# Designing a nanobody against a bacterial HMA domain-containing protein

The target was a bacterial HMA domain-containing protein: MTSVLLTVPEISCAHCAQSIVKALSPEAGVKHVSVDVDHQQVRLDFDPATISLDRVREIMEEEEYPVTEVTEVAQA

The starting nanobody, numbered sequentially along its chain: QVQLQESGGGLVQAGGSLRLSCAASGSSFFIPAMGWYRQAPGKEREFVAGINFDGETDYADSVKGRFTISRDNAKNTVYLQMNSLKPEDTAVYYCAVATAYTADEGLGDESLYDYWGQGTQVTVSS

Structure prediction before any mutation:
Amino acid sequence: MTSVLLTVPEISCAHCAQSIVKALSPEAGVKHVSVDVDHQQVRLDFDPATISLDRVREIMEEEEYPVTEVTEVAQA
Amino acid sequence: QVQLQESGGGLVQAGGSLRLSCAASGSSFFIPAMGWYRQAPGKEREFVAGINFDGETDYADSVKGRFTISRDNAKNTVYLQMNSLKPEDTAVYYCAVATAYTADEGLGDESLYDYWGQGTQVTVSS
């Protein structure tokens, strides 16, 4: 299980956040998605054996929310 | 940090109605789910109702047809309209919100919710 923080500058409102959640949540290997609208960040917990970070970035680009920075977050 | 404050509780006679409100303040998070739980003296906390951002709802069997959950997405506020109240509905009612979502978790799964209110007392006299 891997946790990352995605910087997504195009996030501007709750509907943006909902679009991101709806695009990522159904993907096999995605466990948790949360969106901080004001800081334009997505917290993502995923299984790297099932889905790659590159695939996550592709999904975000297709939704018109490109990821500009990725920070790995320590697992609890 | 998300802060939740319940309001609208009080004393009501059986058969009466109350409307609870809970506003999420100080929050910059998208809130995919909001819900209500209750705890009566000497009992475990139990699910009452939940609602997601799309307006899909779930209810405990004991309140179906009497309680209605709703939310105002612009205000990040959840409501619980309680009709046909019974003495058995007497409890502290807690608001809860989730800031993360997965397709695997149902609205009644307590682990879905990561922020909880302080509770508001509802007392239904016979």
């Amino acid at each position: 299980m891997t946790s990352v923080l995605l910087t997504v500058p195009e996030i501007s409102c709750a509907h943006c956040a909902q679009s991101i959640v709806k695009a990522l949540s159904p993907e096999a290997g995605v466990k948790h998605v949360s969106v901080d609208v004001d800081h334009q960040q997505v917290r993502l917990d995923f299984d790297p054996a099932t889905i790659s970070l590159d695939r996550v970035r592709e999904i975000m680009e297709e939704e018109e929310y490109p990821v500009t920075e990725v920070t790995e977050v320590a697992q609890a | 940090q998300v802060q939740l404050q319940e309001s609208g509780g009080g004393l009501v006679q059986a058969g009466g109605s109350l409307r609870l409100s809970c506003a999420a303040s100080g929050s910059s998070f998208f809130i995919p789910a909001m819900g209500w739980y209750r705890q009566a003296p000497g009992k475990e906390r139990e699910f009452v109702a939940g609602i997601n951002f799309d307006g899909e709802t779930d209810y405990a069997d004991s309140v179906k047809g009497r309680f209605t959950i709703s939310r105002d997405n612009a205000k990040n506020t959840v409501y619980l309209q309680m009709n046909s109240l019974k003495p058995e509905d007497t409890a502290v009612y807690y608001c809860a919100v989730a800031t993360a979502y997965t397709a695997d978790e149902g609205l009644g799964d307590e682990s879905l919710y990561d922020y909880w209110g302080q509770g508001t007392q509802v007392t239904v006299s016979s």

Every structure and outcome here was predicted by computation, not measured in an experiment.

## 1. Thr102→Ser

We began in the binder's CDR3, where Thr102 only grazed the target's Lys31 and His32. With Thr102→Ser, predicted affinity increased greatly.

The serine hydrogen-bonded to the backbone of target Lys31, and the binder's Ala103 settled against target Ser25. Losing a methyl group may have let the loop sit closer. This variant became the current lead.

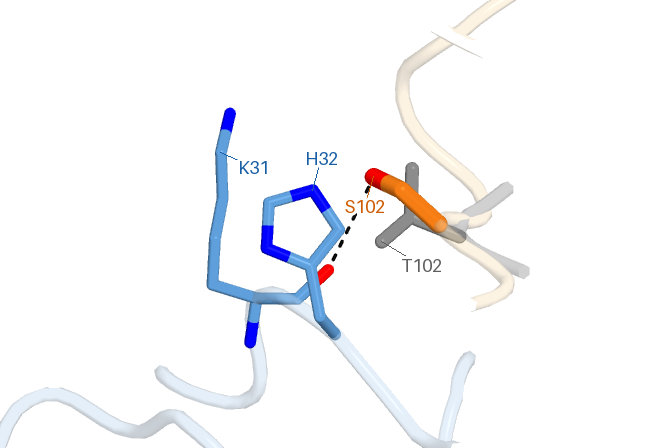
Thr102→Ser beside target Lys31 and His32, with the old side chain gray, the new one orange and target residues blue. In every panel, a dashed line is a polar contact in that particular model; the discussion ignores those that don't recur across predictions.

## 2. Ala100→Leu

Nearby in CDR3, Ala100 brushed the target strand from His32 to Ser34. Following Ala100→Leu, the modelled complex was about equally stable.

Leucine rested on target His32 and the binder's Thr99 gained a backbone hydrogen bond to target Ser34, but the binder's Phe30 lost touch with target Ala14. Perhaps these effects cancelled. We kept alanine.

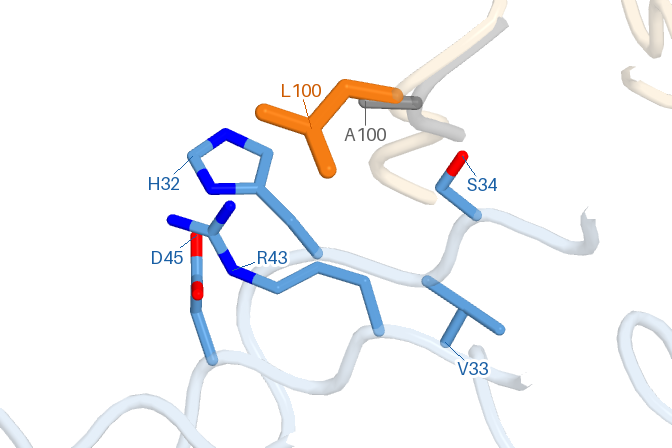
Ala100→Leu with target His32, Val33, Ser34, Arg43 and Asp45.

## 3. Ala103→Val

This round replaced CDR3's Ala103, which lay against the target's helical Ser25, with valine. The predicted consequence was weaker binding.

Valine touched the same serine, so the contacts did not explain the loss. A branched side chain may have suited the loop's shape less well. Alanine stayed.

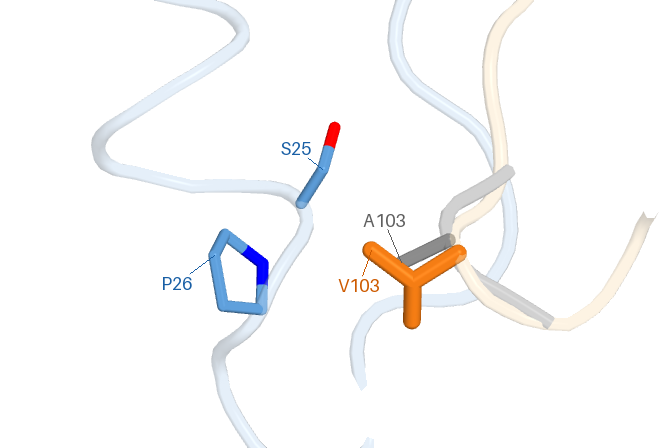
Ala103→Val near target Ser25 and Pro26.

## 4. Phe30→Asn and Ser102→Trp

In CDR1, Phe30 covered the target's Ala14, Ala17, Gln18 and Val21 and made a backbone hydrogen bond with its Val35. In CDR3, Ser102 bonded to the backbone of target Lys31. Against the current lead, Phe30→Asn with Ser102→Trp lost heavily in predicted binding.

No reliable bound arrangement emerged. Uncovering a largely nonpolar patch could have done that, and so could crowding the serine's site. Both changes were dropped.

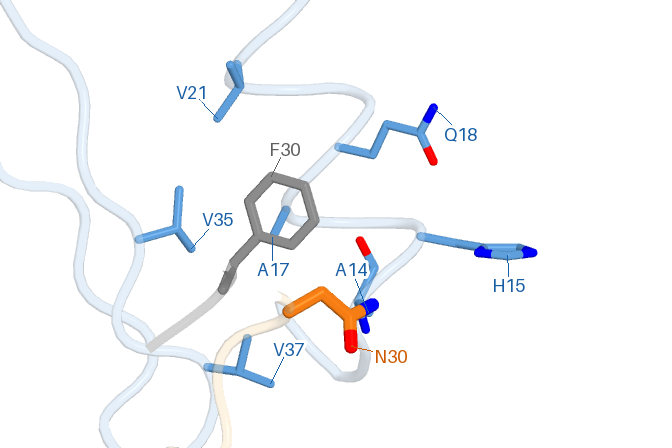
Phe30→Asn, laid onto the earlier design's pose, with target Ala14, Ala17, Gln18, Val21 and Val35.

## 5. Phe29→Lys and Ala103→His

CDR1's Phe29 lay over the target's Val35 and Asp36, while CDR3's Ala103 met its Ser25. With Phe29→Lys and Ala103→His, affinity was estimated to be far below the current lead's.

The binder docked differently. Lysine found no lasting partner, and histidine hydrogen-bonded to target Asp38, well away from its old neighbour. Those new bonds apparently could not replace the original fit, and we kept neither change.

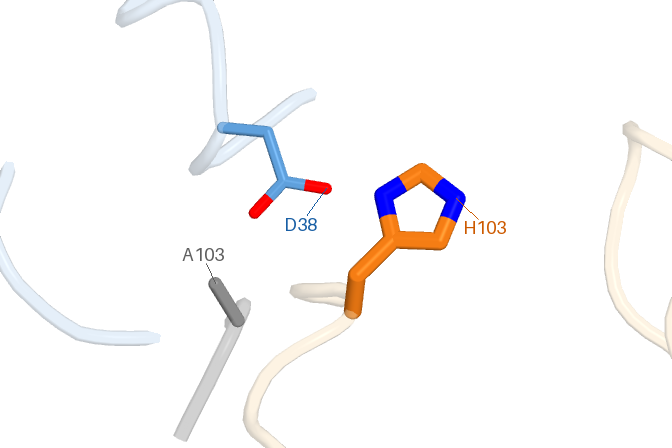
Ala103→His with target Asp38, the old binder laid onto the new pose.

## 6. Ala100→Glu and Tyr101→Trp

Here were two neighbours in CDR3. Ala100 skimmed target residues 32 to 34, and Tyr101 leaned on the target's Val21 and Ser25 while pairing backbones with its Val33. With Ala100→Glu and Tyr101→Trp, predicted affinity rose sharply.

Tryptophan kept those contacts and added packing on target Val30 and Val33. Glutamate lay on target His32, although near the like-charged Asp45. The binder's Ala103 moved from target Ser25 to a backbone bond with Lys31, which its Ser102 released.

A broader ring between helix and strand was a plausible benefit, but neither change was tested alone. Both entered the current lead.

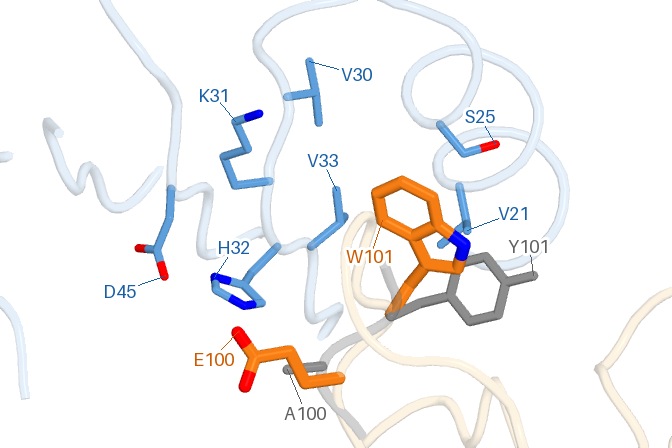
Tyr101→Trp and Ala100→Glu with target Val21, Ser25, Val30, His32, Val33 and Asp45.

## 7. Phe29→His and Trp101→Asp

The binder's Phe29 now spanned target Ser34 to Asp36, and its Trp101 sat among target Val21, Ser25, Val30 and Val33. Following Phe29→His and Trp101→Asp, the complex was predicted to be less stable.

Histidine no longer reached target Ser34. Aspartate hydrogen-bonded to target Ser25 but gave up packing on Val30 and Val33. A small charged group probably suited these valines poorly, though histidine may have shared the blame. The current lead stood.

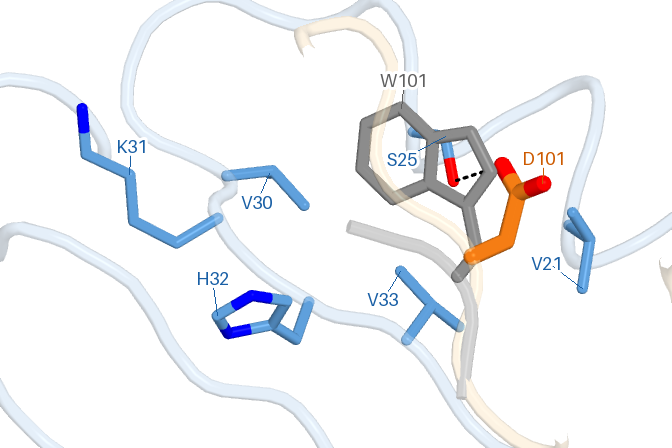
Trp101→Asp with target Val21, Ser25, Val30 and Val33.

## 8. Pro32→Ile and Thr99→Leu

CDR1's Pro32 had no consistent target contact, and CDR3's Thr99 hardly reached target Ser34. We changed them to isoleucine and leucine, respectively, and predicted binding was enhanced.

Isoleucine joined the packing around target Val21, while leucine only brushed target Val33 and Ser34. The binder's Phe30 also regained target Ala14. Fuller nonpolar cover of Val21 may have helped, though the two changes were never separated. Both were carried forward.

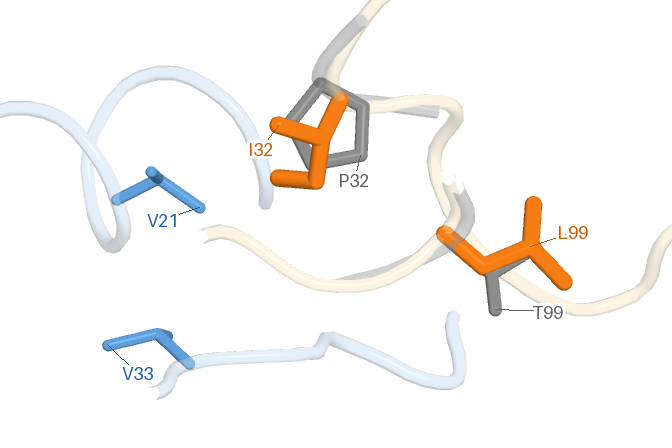
Thr99→Leu and Pro32→Ile with target Val21 and Val33.

## 9. Ile32→Trp and Phe53→Leu

The binder's Ile32 and CDR2's Phe53 both touched target Val21, and Phe53 also reached target Lys22. Comparing Ile32→Trp plus Phe53→Leu with the current lead, the predicted binding advantage went to the lead by a wide margin.

Tryptophan still met Val21, but leucine shifted to target Gln18 and the binder's Phe30 lost Val21. The bulky ring may have disturbed the cluster just as leucine withdrew from it. Neither was retained.

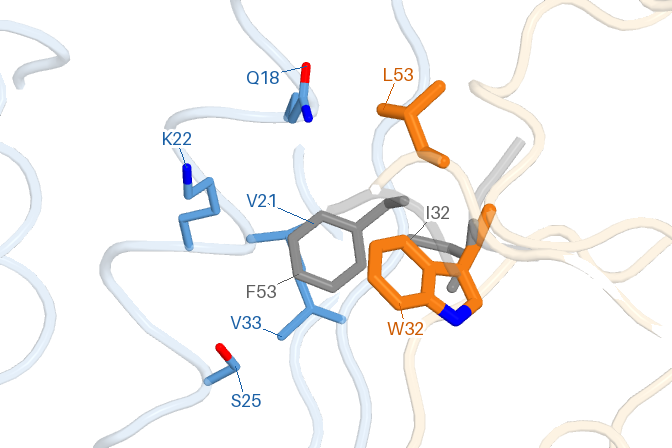
Phe53→Leu and Ile32→Trp with target Gln18, Val21 and Lys22.

## 10. Phe30→Tyr and Glu100→Ile

The binder's Phe30 covered the target helix from Ala14 to Val21, and its Glu100 lay on target His32 near Asp45. With Phe30→Tyr and Glu100→Ile, estimated affinity was close to the current lead's.

Tyrosine preserved all of phenylalanine's contacts. Isoleucine kept His32 and removed the like-charge pairing. Unless the effects offset each other, the helix tolerated either ring and the charge mattered little. The lead was unchanged.

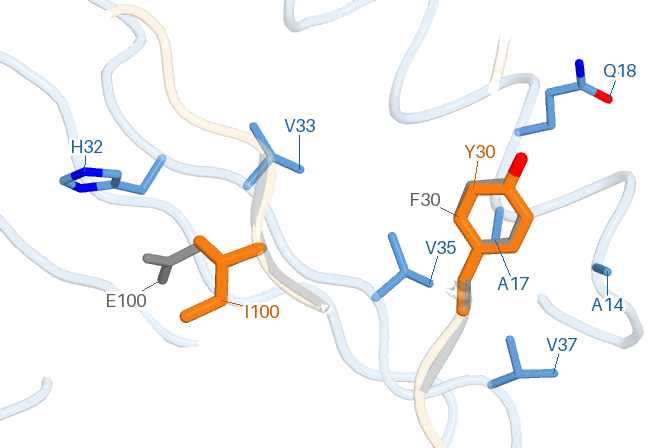
Phe30→Tyr and Glu100→Ile with target Ala14, Ala17, Gln18 and His32.

## 11. Ser28→Asp

In CDR1, Ser28 hydrogen-bonded to the target's Asp36, paired backbones with its Val37 and Asp38, and nestled against Asp38. With Ser28→Asp, predicted affinity decreased.

Those bonds vanished, leaving a negative charge beside two target aspartates. Serine can donate a hydrogen bond to a carboxylate, whereas aspartate was probably repelled. Serine stayed.

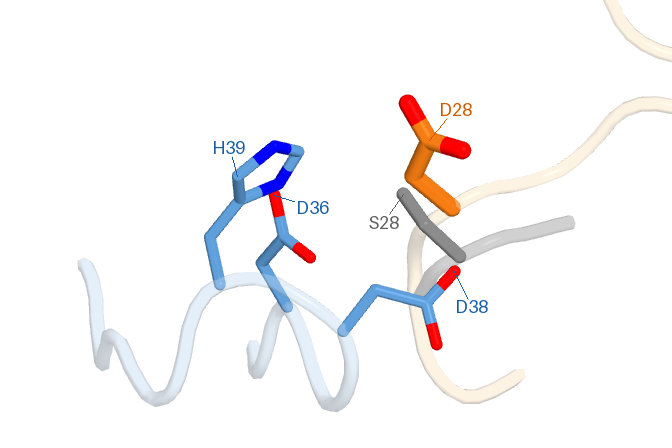
Ser28→Asp with target Asp36, Asp38 and His39.

## 12. Ser28→Arg and Phe30→Lys

The binder's Ser28 bonded along target residues 36 to 38, and its Phe30 lay on the target helix. Following Ser28→Arg and Phe30→Lys, the modelled complex was far less stable.

The binder could not be placed with confidence. Arginine might seem a natural partner for aspartates, but any attraction may have been outweighed by its bulk or by lysine's charge on a nonpolar patch. We discarded the pair.

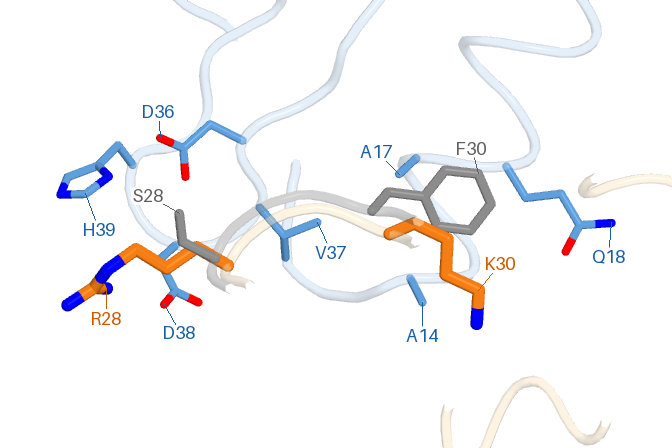
Phe30→Lys and Ser28→Arg, laid onto the earlier design's pose, with target Ala14, Ala17, Gln18, Asp36 and Asp38.

## 13. Ser102→Asn

By now, CDR3's Ser102 made only glancing contact with target Lys31 and His32. Changing it to asparagine had no net effect on predicted binding.

Asparagine rested against target His32, suggesting room for another modest polar side chain but little to gain from it. Serine remained.

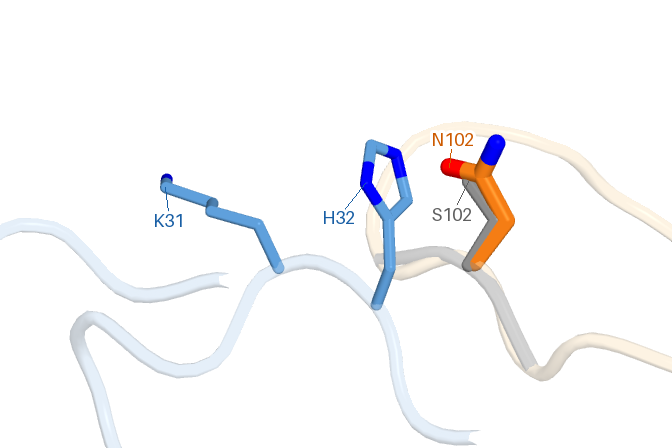
Ser102→Asn with target Lys31 and His32.

## 14. Ile32→Asp and Ser102→Tyr

The binder's Ile32 pressed on target Val21, while its Ser102 skimmed target Lys31 and His32. Between the Ile32→Asp, Ser102→Tyr variant and the current lead, predicted binding strongly favored the lead.

Aspartate lost steady contact with the target. Tyrosine lay on target His32, and the binder's Asp54 formed a salt bridge with target Lys22, yet these did not compensate. Charge near the nonpolar cluster was a likely cost, and tyrosine's bulk possibly another. Neither change was kept.

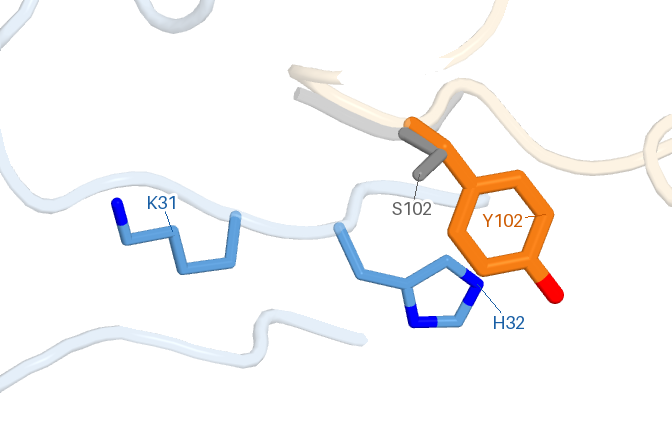
Ser102→Tyr with target Lys31 and His32.

## 15. Phe53→Ala

CDR2's Phe53 lay across the target's Val21 and Lys22. With Phe53→Ala, affinity was estimated to be lower than the current lead's.

Alanine lost both contacts and scarcely reached target Gln18. The ring had probably helped by covering the valine and the lysine's hydrocarbon stem, so we kept it.

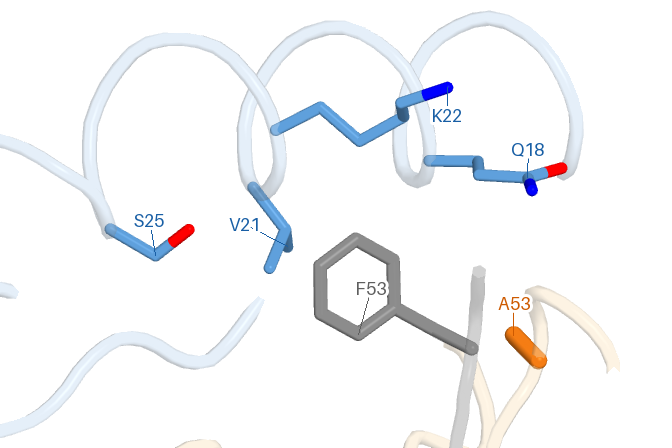
Phe53→Ala with target Gln18, Val21, Lys22 and Ser25.

## 16. Asp54→Leu and Trp101→Tyr

CDR2's Asp54 just brushed target Gln18, while CDR3's Trp101 touched target Val21, Ser25 and residues 30 to 33. With Asp54→Leu and Trp101→Tyr, predicted affinity was maintained.

Leucine settled on target Lys22. Tyrosine lost target residues 30 to 32 but kept the others and hydrogen-bonded to the backbone of Ser25. Either tyrosine served about as well here, or leucine made up the difference. The current lead held.

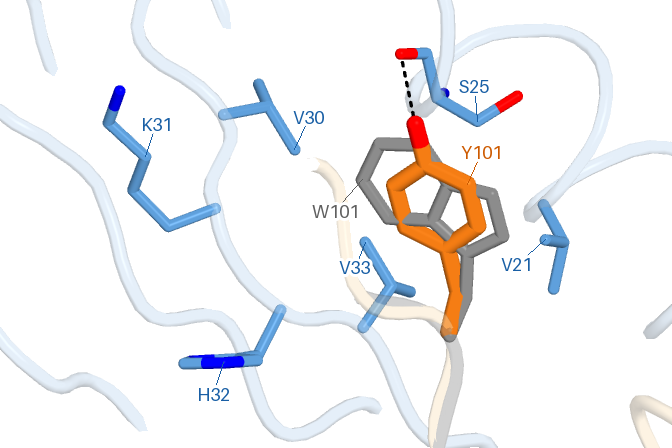
Trp101→Tyr with target Val21, Ser25 and Val30 to Val33.

## What this target wants

The best design came from round 8 and carried Pro32→Ile, Thr99→Leu, Ala100→Glu, Tyr101→Trp and Thr102→Ser. It was predicted to bind far better than the start, with a confidently modelled interface.

Its sequence: QVQLQESGGGLVQAGGSLRLSCAASGSSFFIIAMGWYRQAPGKEREFVAGINFDGETDYADSVKGRFTISRDNAKNTVYLQMNSLKPEDTAVYYCAVALEWSADEGLGDESLYDYWGQGTQVTVSS

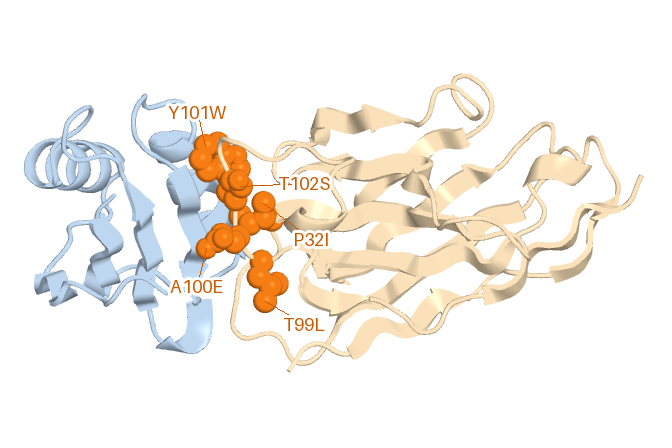
The whole final complex, target pale blue and binder pale orange, with side chains that differ from the start as orange spheres.

The predictions favored nonpolar cover for the target's helix, centred on Val21. On the binder, that meant phenylalanine or tyrosine at 30, isoleucine at 32, phenylalanine at 53, and tryptophan or perhaps tyrosine at 101. Much of this evidence came from paired changes, so individual contributions remained uncertain.

They also favored backbone hydrogen bonds along the target's strand and the residues just beyond it: binder 103 to target Lys31, 101 to Val33, 30 to Val35, and 28 to Val37 and Asp38. Small side chains suited both ends, with serine at binder 28, serine or asparagine at 102 and alanine at 103. Phenylalanine at 29 covered the strand, while position 100 appeared permissive.

The predictions argued against negative charge at binder 28, branching at 102 or 103, and trimming the ring at 53. Less directly, they warned against charge at 29, 30, 32 or 101, and against large rings at 32 or 102.